Q: What surface does this 64-residue minibinder cover on its target, a UBA domain-containing protein from Bacteria candidate phyla?

Target: MNPNIEFEELKKQLFELGFNEEKINQLLDLALEDAIDIVIADLSENADESVLTQLEELIQTPINTQQEAIDRISQIFVKAYGDMAETKKFEYINQYLRDVIEDAKSIKEQMEKYQAGDPTAVAAVQSNIGDPDAQAIQDFIDDK

Starting binder: MTREEVRKMKRVYAAAARGEEVSDDDLELVVKYAALREFFSFPQPPDPVSDDFFERYMSRRRRL

Predicted complex (target, then binder):
Amino acid sequence: MNPNIEFEELKKQLFELGFNEEKINQLLDLALEDAIDIVIADLSENADESVLTQLEELIQTPINTQQEAIDRISQIFVKAYGDMAETKKFEYINQYLRDVIEDAKSIKEQMEKYQAGDPTAVAAVQSNIGDPDAQAIQDFIDDK
Amino acid sequence: MTREEVRKMKRVYAAAARGEEVSDDDLELVVKYAALREFFSFPQPPDPVSDDFFERYMSRRRRL
């Protein structure tokens, strides 16, 4: 699937799950940070010496414009990932969103079962009181 | 660039976003992390934290 088409579909699913535009933008910010972490870890472990040298030069070299820094990052990304560089860049963002959507659906399903009195869901909620991941997603949806 | 360097860039960027004072050396890291964020972004409004710190970075570098 085209990453831009998939991104629009994922945003639509987030809206359907109750995320508003402000919350989706906050989520995209987290996805950006996660993508950077994943890419740097991948490059540090797997990239050729020439890519690693360019990454070090990015840190050590002054920049004249913000666009210059972006262009250098793009060149490094193309060198590391080749023809897949643009697709790869958005793949990490969309994977983060897919994971959040899957978690949000699971949480909503458990909450619906809990409210209906399902013994398994009641036991699961009671044993997971204080679970930071489940609470964070629900708070994010509820504007907390 | 290493994971530790990215962690430092994230810390300094977050501090700048909160309005905390950032050293001259750390301004460059803020600008570079903002460029990383822009590279990974889908189209969105400019980041005002990045713009302000980039102008401060250029001003301080011009004096050197």

A: It covers a mostly helical surface, where the target's hydrophobic I36, I40, I59, I73 and F77 are joined by the acidic D29, E33 and D37 and a loop from T61 to T65. The binder meets it mainly with its first two helices and the loop that follows them. All structures and binding outcomes here are computed, not measured.

Q: What happens in the first round, with binder mutations R37H and E38I?

A: Predicted affinity decreases. In helix 2, R37 forms salt bridges with the target's D29 and E33, while E38 rests against its I70. The variant cannot be placed reliably, but a shorter, mostly neutral histidine probably gives up those bridges.

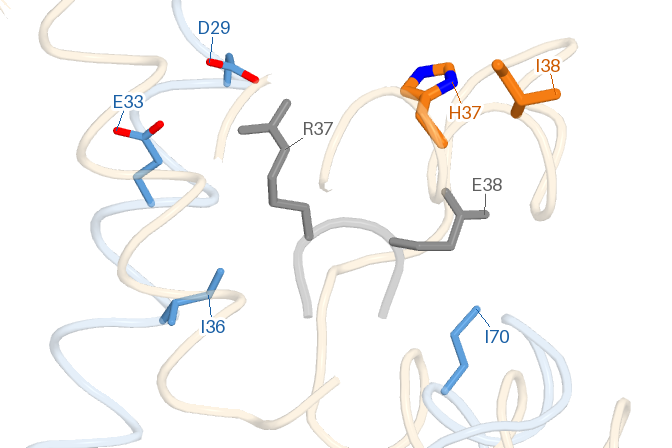
R37H and E38I overlaid on the earlier pose, with old side chains gray, new ones orange and target residues D29, E33, I36 and I70 blue. Throughout, dashed lines are the polar contacts of just the one model drawn; a bond that most other predictions lack is treated as absent in the text.

Q: What about A34D with F42G?

A: The pair comes out behind in the prediction, with no dependable binding pose. A34 in helix 2 only grazes the target's Q66, whereas loop residue F42 lies against its F7, F90 and I93. Losing that ring is a plausible cost, though the added charge could also matter.

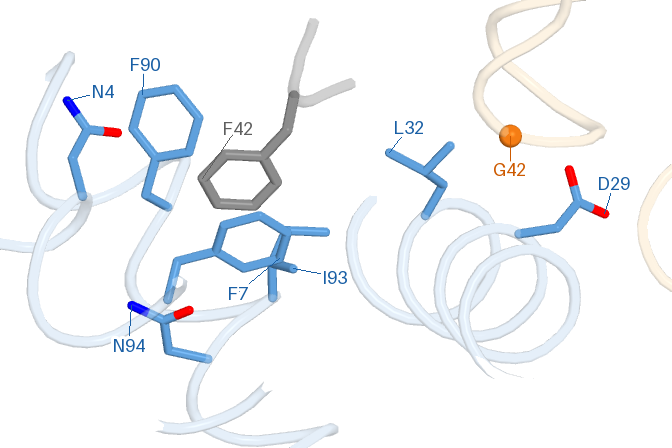
F42G overlaid on the earlier pose, near target F7, F90 and I93.

Q: And R37N with F40Y?

A: Predicted affinity decreases, and the binder's placement is uncertain. F40 in helix 2 sits among the target's L32, I36, V39 and F77, greasy surroundings that may not suit a hydroxyl. Asparagine also removes R37's charge, so either mutation could be responsible.

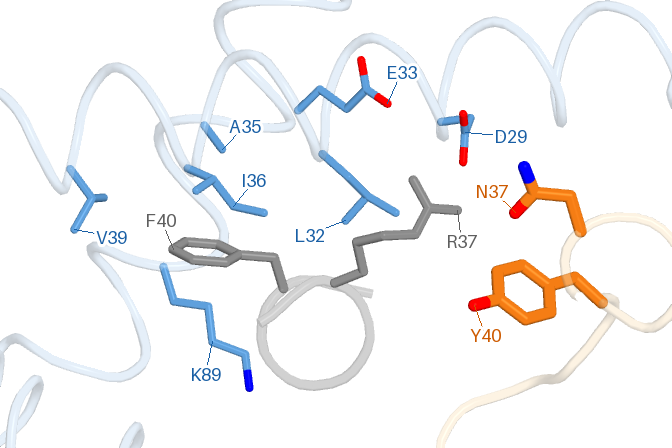
F40Y and R37N overlaid on the earlier pose, near target D29, E33, I36 and V39.

Q: What does T2M do?

A: It increases predicted affinity and becomes part of the working design. Threonine, in helix 1, only brushes the target's I40 and S44, while methionine reaches its L52, L55 and I59, a patch that appears to suit a longer nonpolar chain. The pose also shifts: binder M1 loses contacts, and Y33 gains a hydrogen bond to target E33.

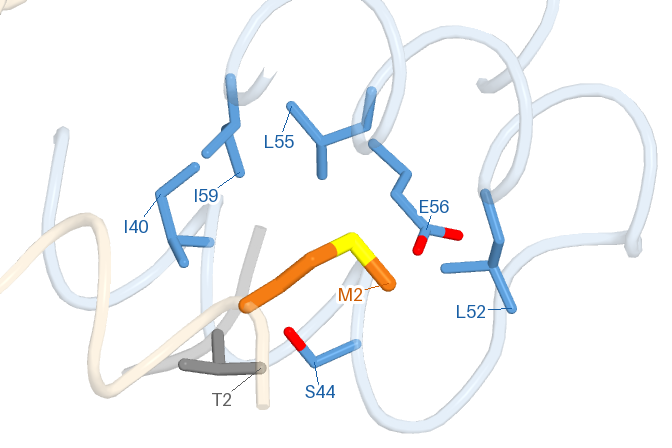
T2M beside target L52, L55 and I59.

Q: How do F40H and M58H fare?

A: They come out far behind in the prediction, leaving the pose unresolved. M58 in helix 3 has no lasting target contact, so suspicion falls on placing polar histidine where F40 meets the target's L32, I36, V39 and F77. The round does not separate the two.

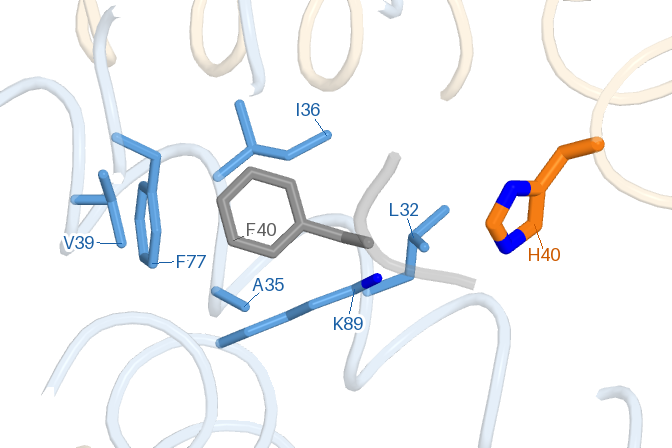
F40H overlaid on the earlier pose, among target L32, I36, V39 and F77.

Q: What about E38Y with M58Y?

A: Predicted affinity is about level, so neither is kept. Y38 leans on the target's I70 as glutamate does. Y58 newly reaches target N64, T65 and Q66 and hydrogen-bonds to the Q66 backbone, yet the extra contacts bring no clear net gain.

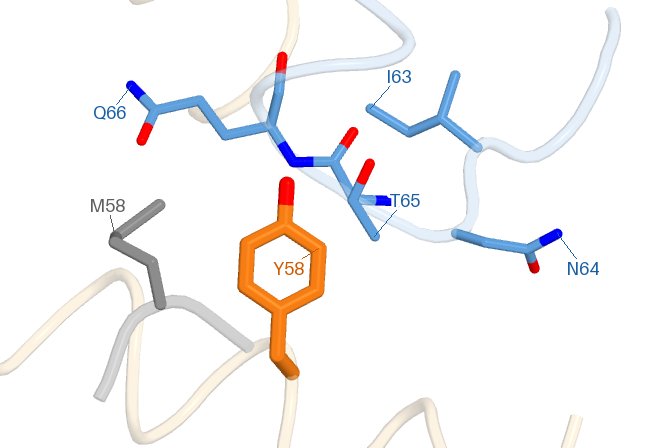
M58Y near target N64, T65 and Q66, with the old binder overlaid on the new pose.

Q: And R37L alone?

A: Predicted affinity decreases. Leucine touches the target's I36 but gives up the salt bridges to D29 and E33, and binder Y33 loses its hydrogen bond too. Hydrophobic contact seems a poor trade for charge pairing here.

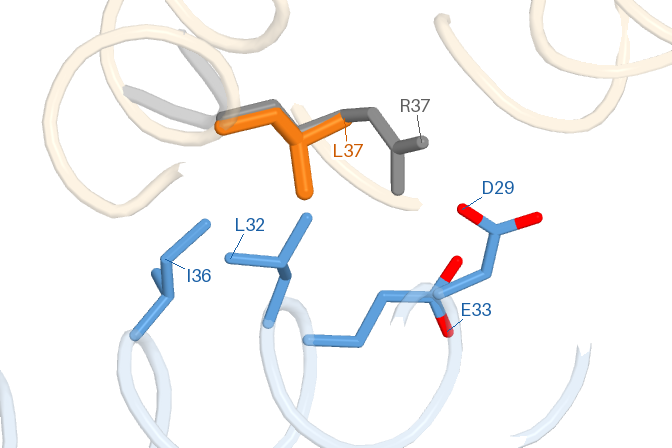
R37L beside target D29, E33 and I36.

Q: What comes of M2I with V49K?

A: This pair comes out ahead in the prediction, and both are carried forward. I2 keeps methionine's contacts with target L52, L55 and I59, and position 49 in helix 3 has no stable contact before or after. Binder K10 gains a salt bridge to target E33. A more rigid side chain at position 2, or more positive charge near an acidic target, might help.

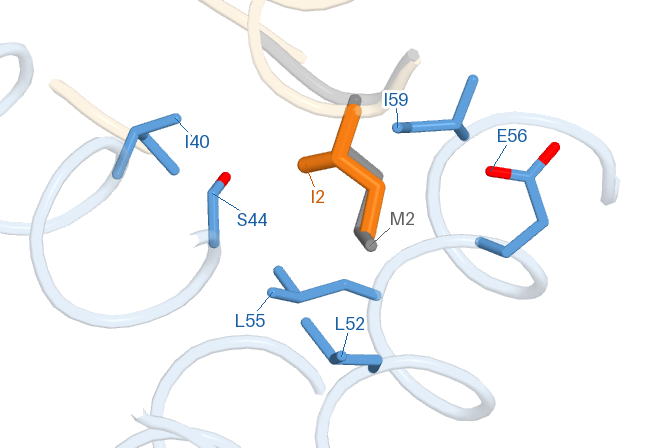
M2I beside target L52, L55 and I59.

Q: How about L36Y with Y57L?

A: Predicted affinity decreases sharply. In helix 2, Y36 retains leucine's contacts with target I36 and I73 and adds L58, while position 57 in helix 3 has no steady partner either way. The contacts do not explain the drop; crowding by the ring or a disturbed binder fold are possibilities.

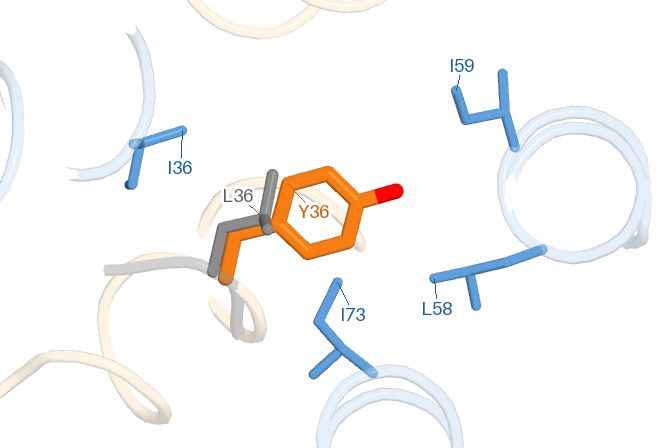
L36Y among target I36, L58 and I73.

Q: And E28H with R61I?

A: The prediction is essentially unchanged, and so is the working design. E28 in helix 2 and R61 in helix 3 both hydrogen-bond to the backbone of target I63. Those bonds disappear, with H28 still against target P62 and I61 skimming N64, which suggests they contribute little overall.

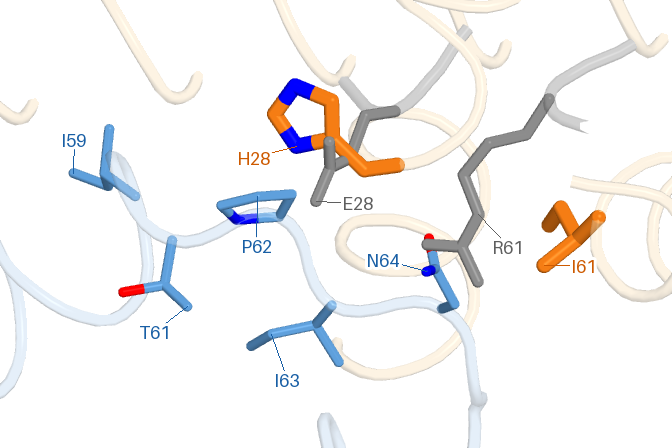
E28H and R61I near target P62, I63 and N64.

Q: What do L36M and F42W do?

A: They leave predicted affinity about the same and are not adopted. M36 meets target I36 and I73 just as leucine does. W42 keeps target F90 but exchanges F7 and I93 for N4. Both sites seem to tolerate these hydrophobic replacements.

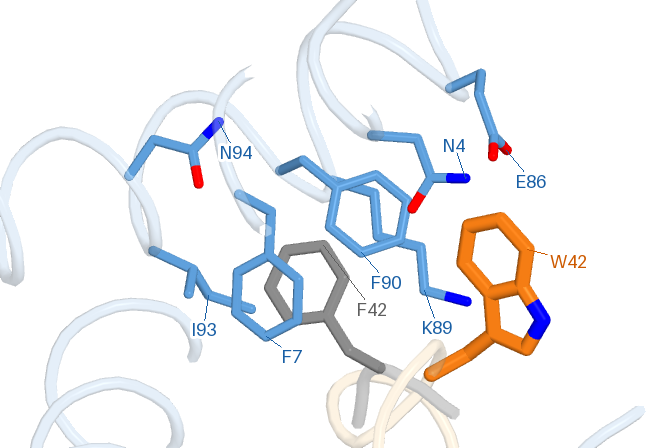
F42W near target N4, F7, F90 and I93.

Q: What about R37F?

A: It comes out far behind in the prediction. No reliable pose emerges, so the ring's contacts are unknown, but phenylalanine cannot replace arginine's salt bridges to target D29 and E33. Lost charge is the common thread at this position, and the bulky ring may add to the cost.

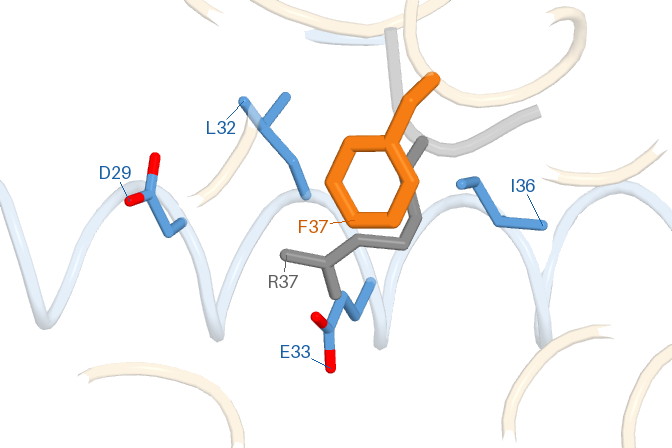
R37F beside target D29, L32 and E33.

Q: And A35R with S50Q?

A: Predicted affinity decreases greatly, and the variant finds no convincing placement. A35 in helix 2 fits against target A69 and I70, where arginine probably lacks room. S50 in helix 3 has no regular contact, making it the less likely cause.

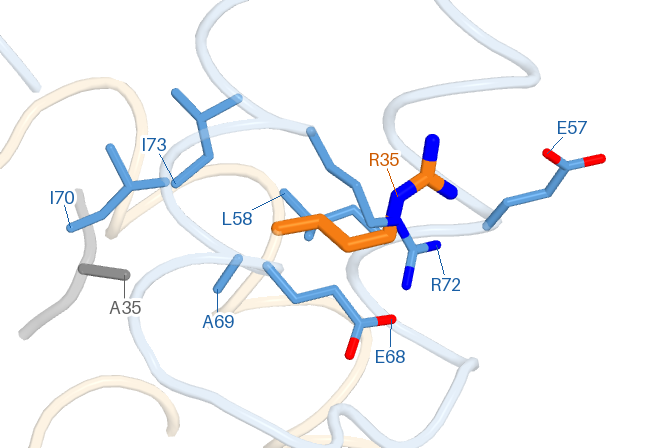
A35R overlaid on the earlier pose, near target A69, I70 and I73.

Q: How does the round with E5K and P43F go?

A: Predicted affinity increases, and both enter the working design. In helix 1, K5 preserves the contact with target I59 and adds a salt bridge to E56, replacing a like charge with an opposite one. In the loop, P43 hardly reaches target N4, whereas F43 settles against the hydrophobic F7, L28 and I93. Either or both could supply the gain.

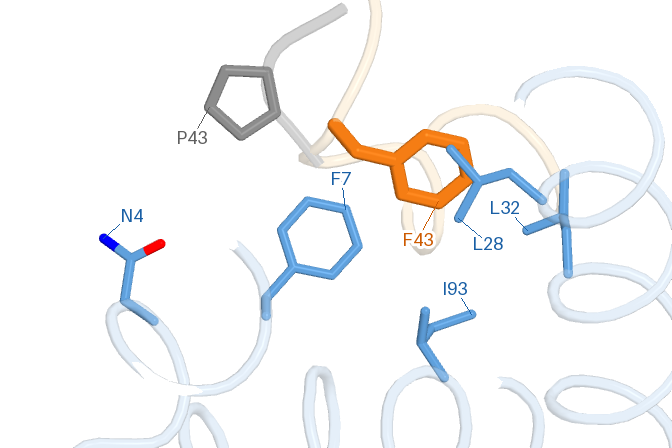
P43F beside target F7, L28 and I93.

Q: What does S41G do?

A: It comes out ahead in the prediction and is kept. At the end of helix 2, serine and glycine alike only graze target L32. Binder F43 gains contact with L32 and M9 with target I59, while F39 loses a backbone hydrogen bond and K32 some packing. Glycine's flexibility may help the loop settle, though the contacts give no clear explanation.

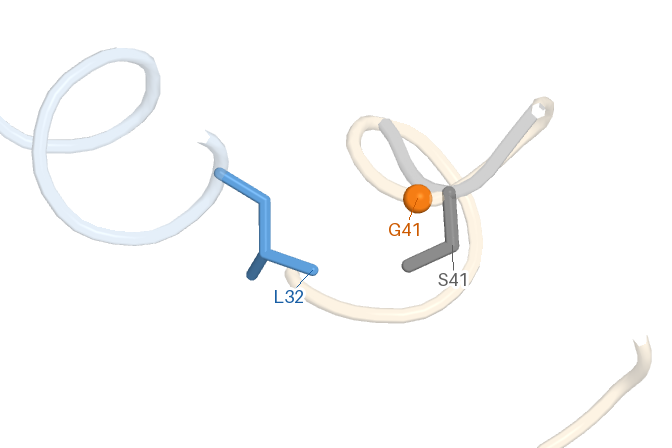
S41G near target L32.

Q: And A17Q?

A: Predicted affinity decreases. This helix 1 position has no consistent target contact with either side chain, so the effect is presumably indirect. Among other shifts, binder L36 loses target I36 and F43 loses target L32, but the cause is unclear.

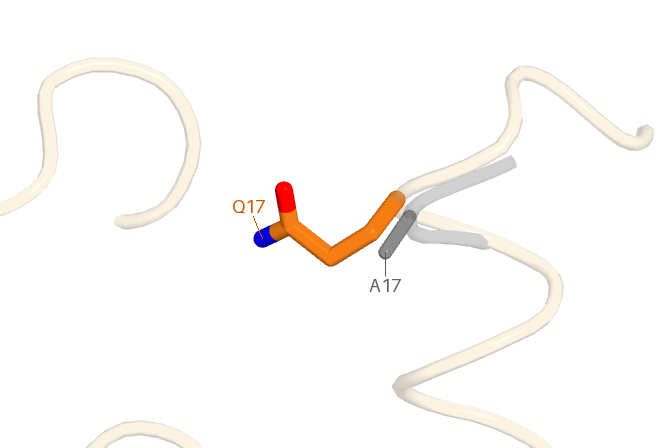
A17Q, with no target residue close enough to draw.

Q: What about V22L with F39Y?

A: The pair comes out behind in the prediction. Loop position 22 makes no sustained contact either way. In helix 2, Y39 keeps phenylalanine's contacts with target I73, S74, F77 and K89 and adds I70, but binder I2, L36 and F43 all lose some packing. The hydroxyl may nudge the binder out of place, though V22L could contribute.

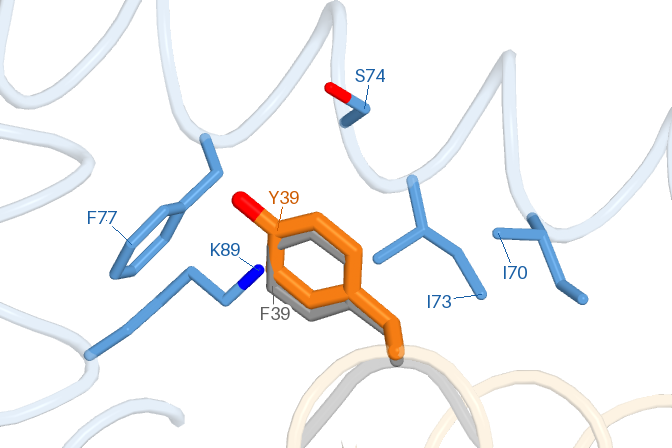
F39Y among target I70, I73, S74, F77 and K89.

Q: Which design is best overall?

A: The working design carrying T2I, E5K, S41G, P43F and V49K. It comes out far ahead of the start in the prediction, with a confidently modelled interface.

Final binder: MIREKVRKMKRVYAAAARGEEVSDDDLELVVKYAALREFFGFFQPPDPKSDDFFERYMSRRRRL

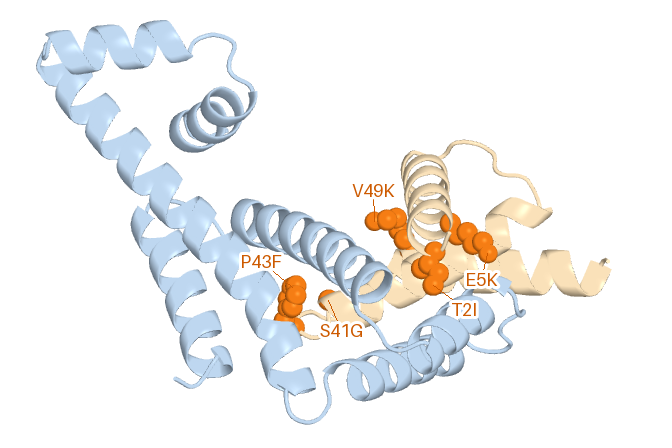
The final complex, with the target pale blue, the binder pale orange and side chains that differ from the start as orange spheres.

Q: So what does this target want from a binder?

A: The predictions favor a hydrophobic face on helix 2: small A35 against target A69, leucine or methionine at 36 against I36 and I73, and phenylalanines at 39 and 40 around F77. They also favor nonpolar contacts on either side, with binder I2 on the target's L52, L55 and I59, and binder F42 and F43, following a glycine, on its F90, F7, L28 and I93.

Positive side chains suit the target's acidic residues. The clearest case is binder R37 with D29 and E33, while K5 pairs with target E56, K10 with D37 and R3 with E45.

The predictions argue against removing R37's charge. Less certainly, since these mutations come in pairs, they disfavor bulk at 35, tyrosine at 36 or 39, more polar rings at 40 and glycine at 42. Adding contacts with the target's loop around N64 brings no clear predicted benefit.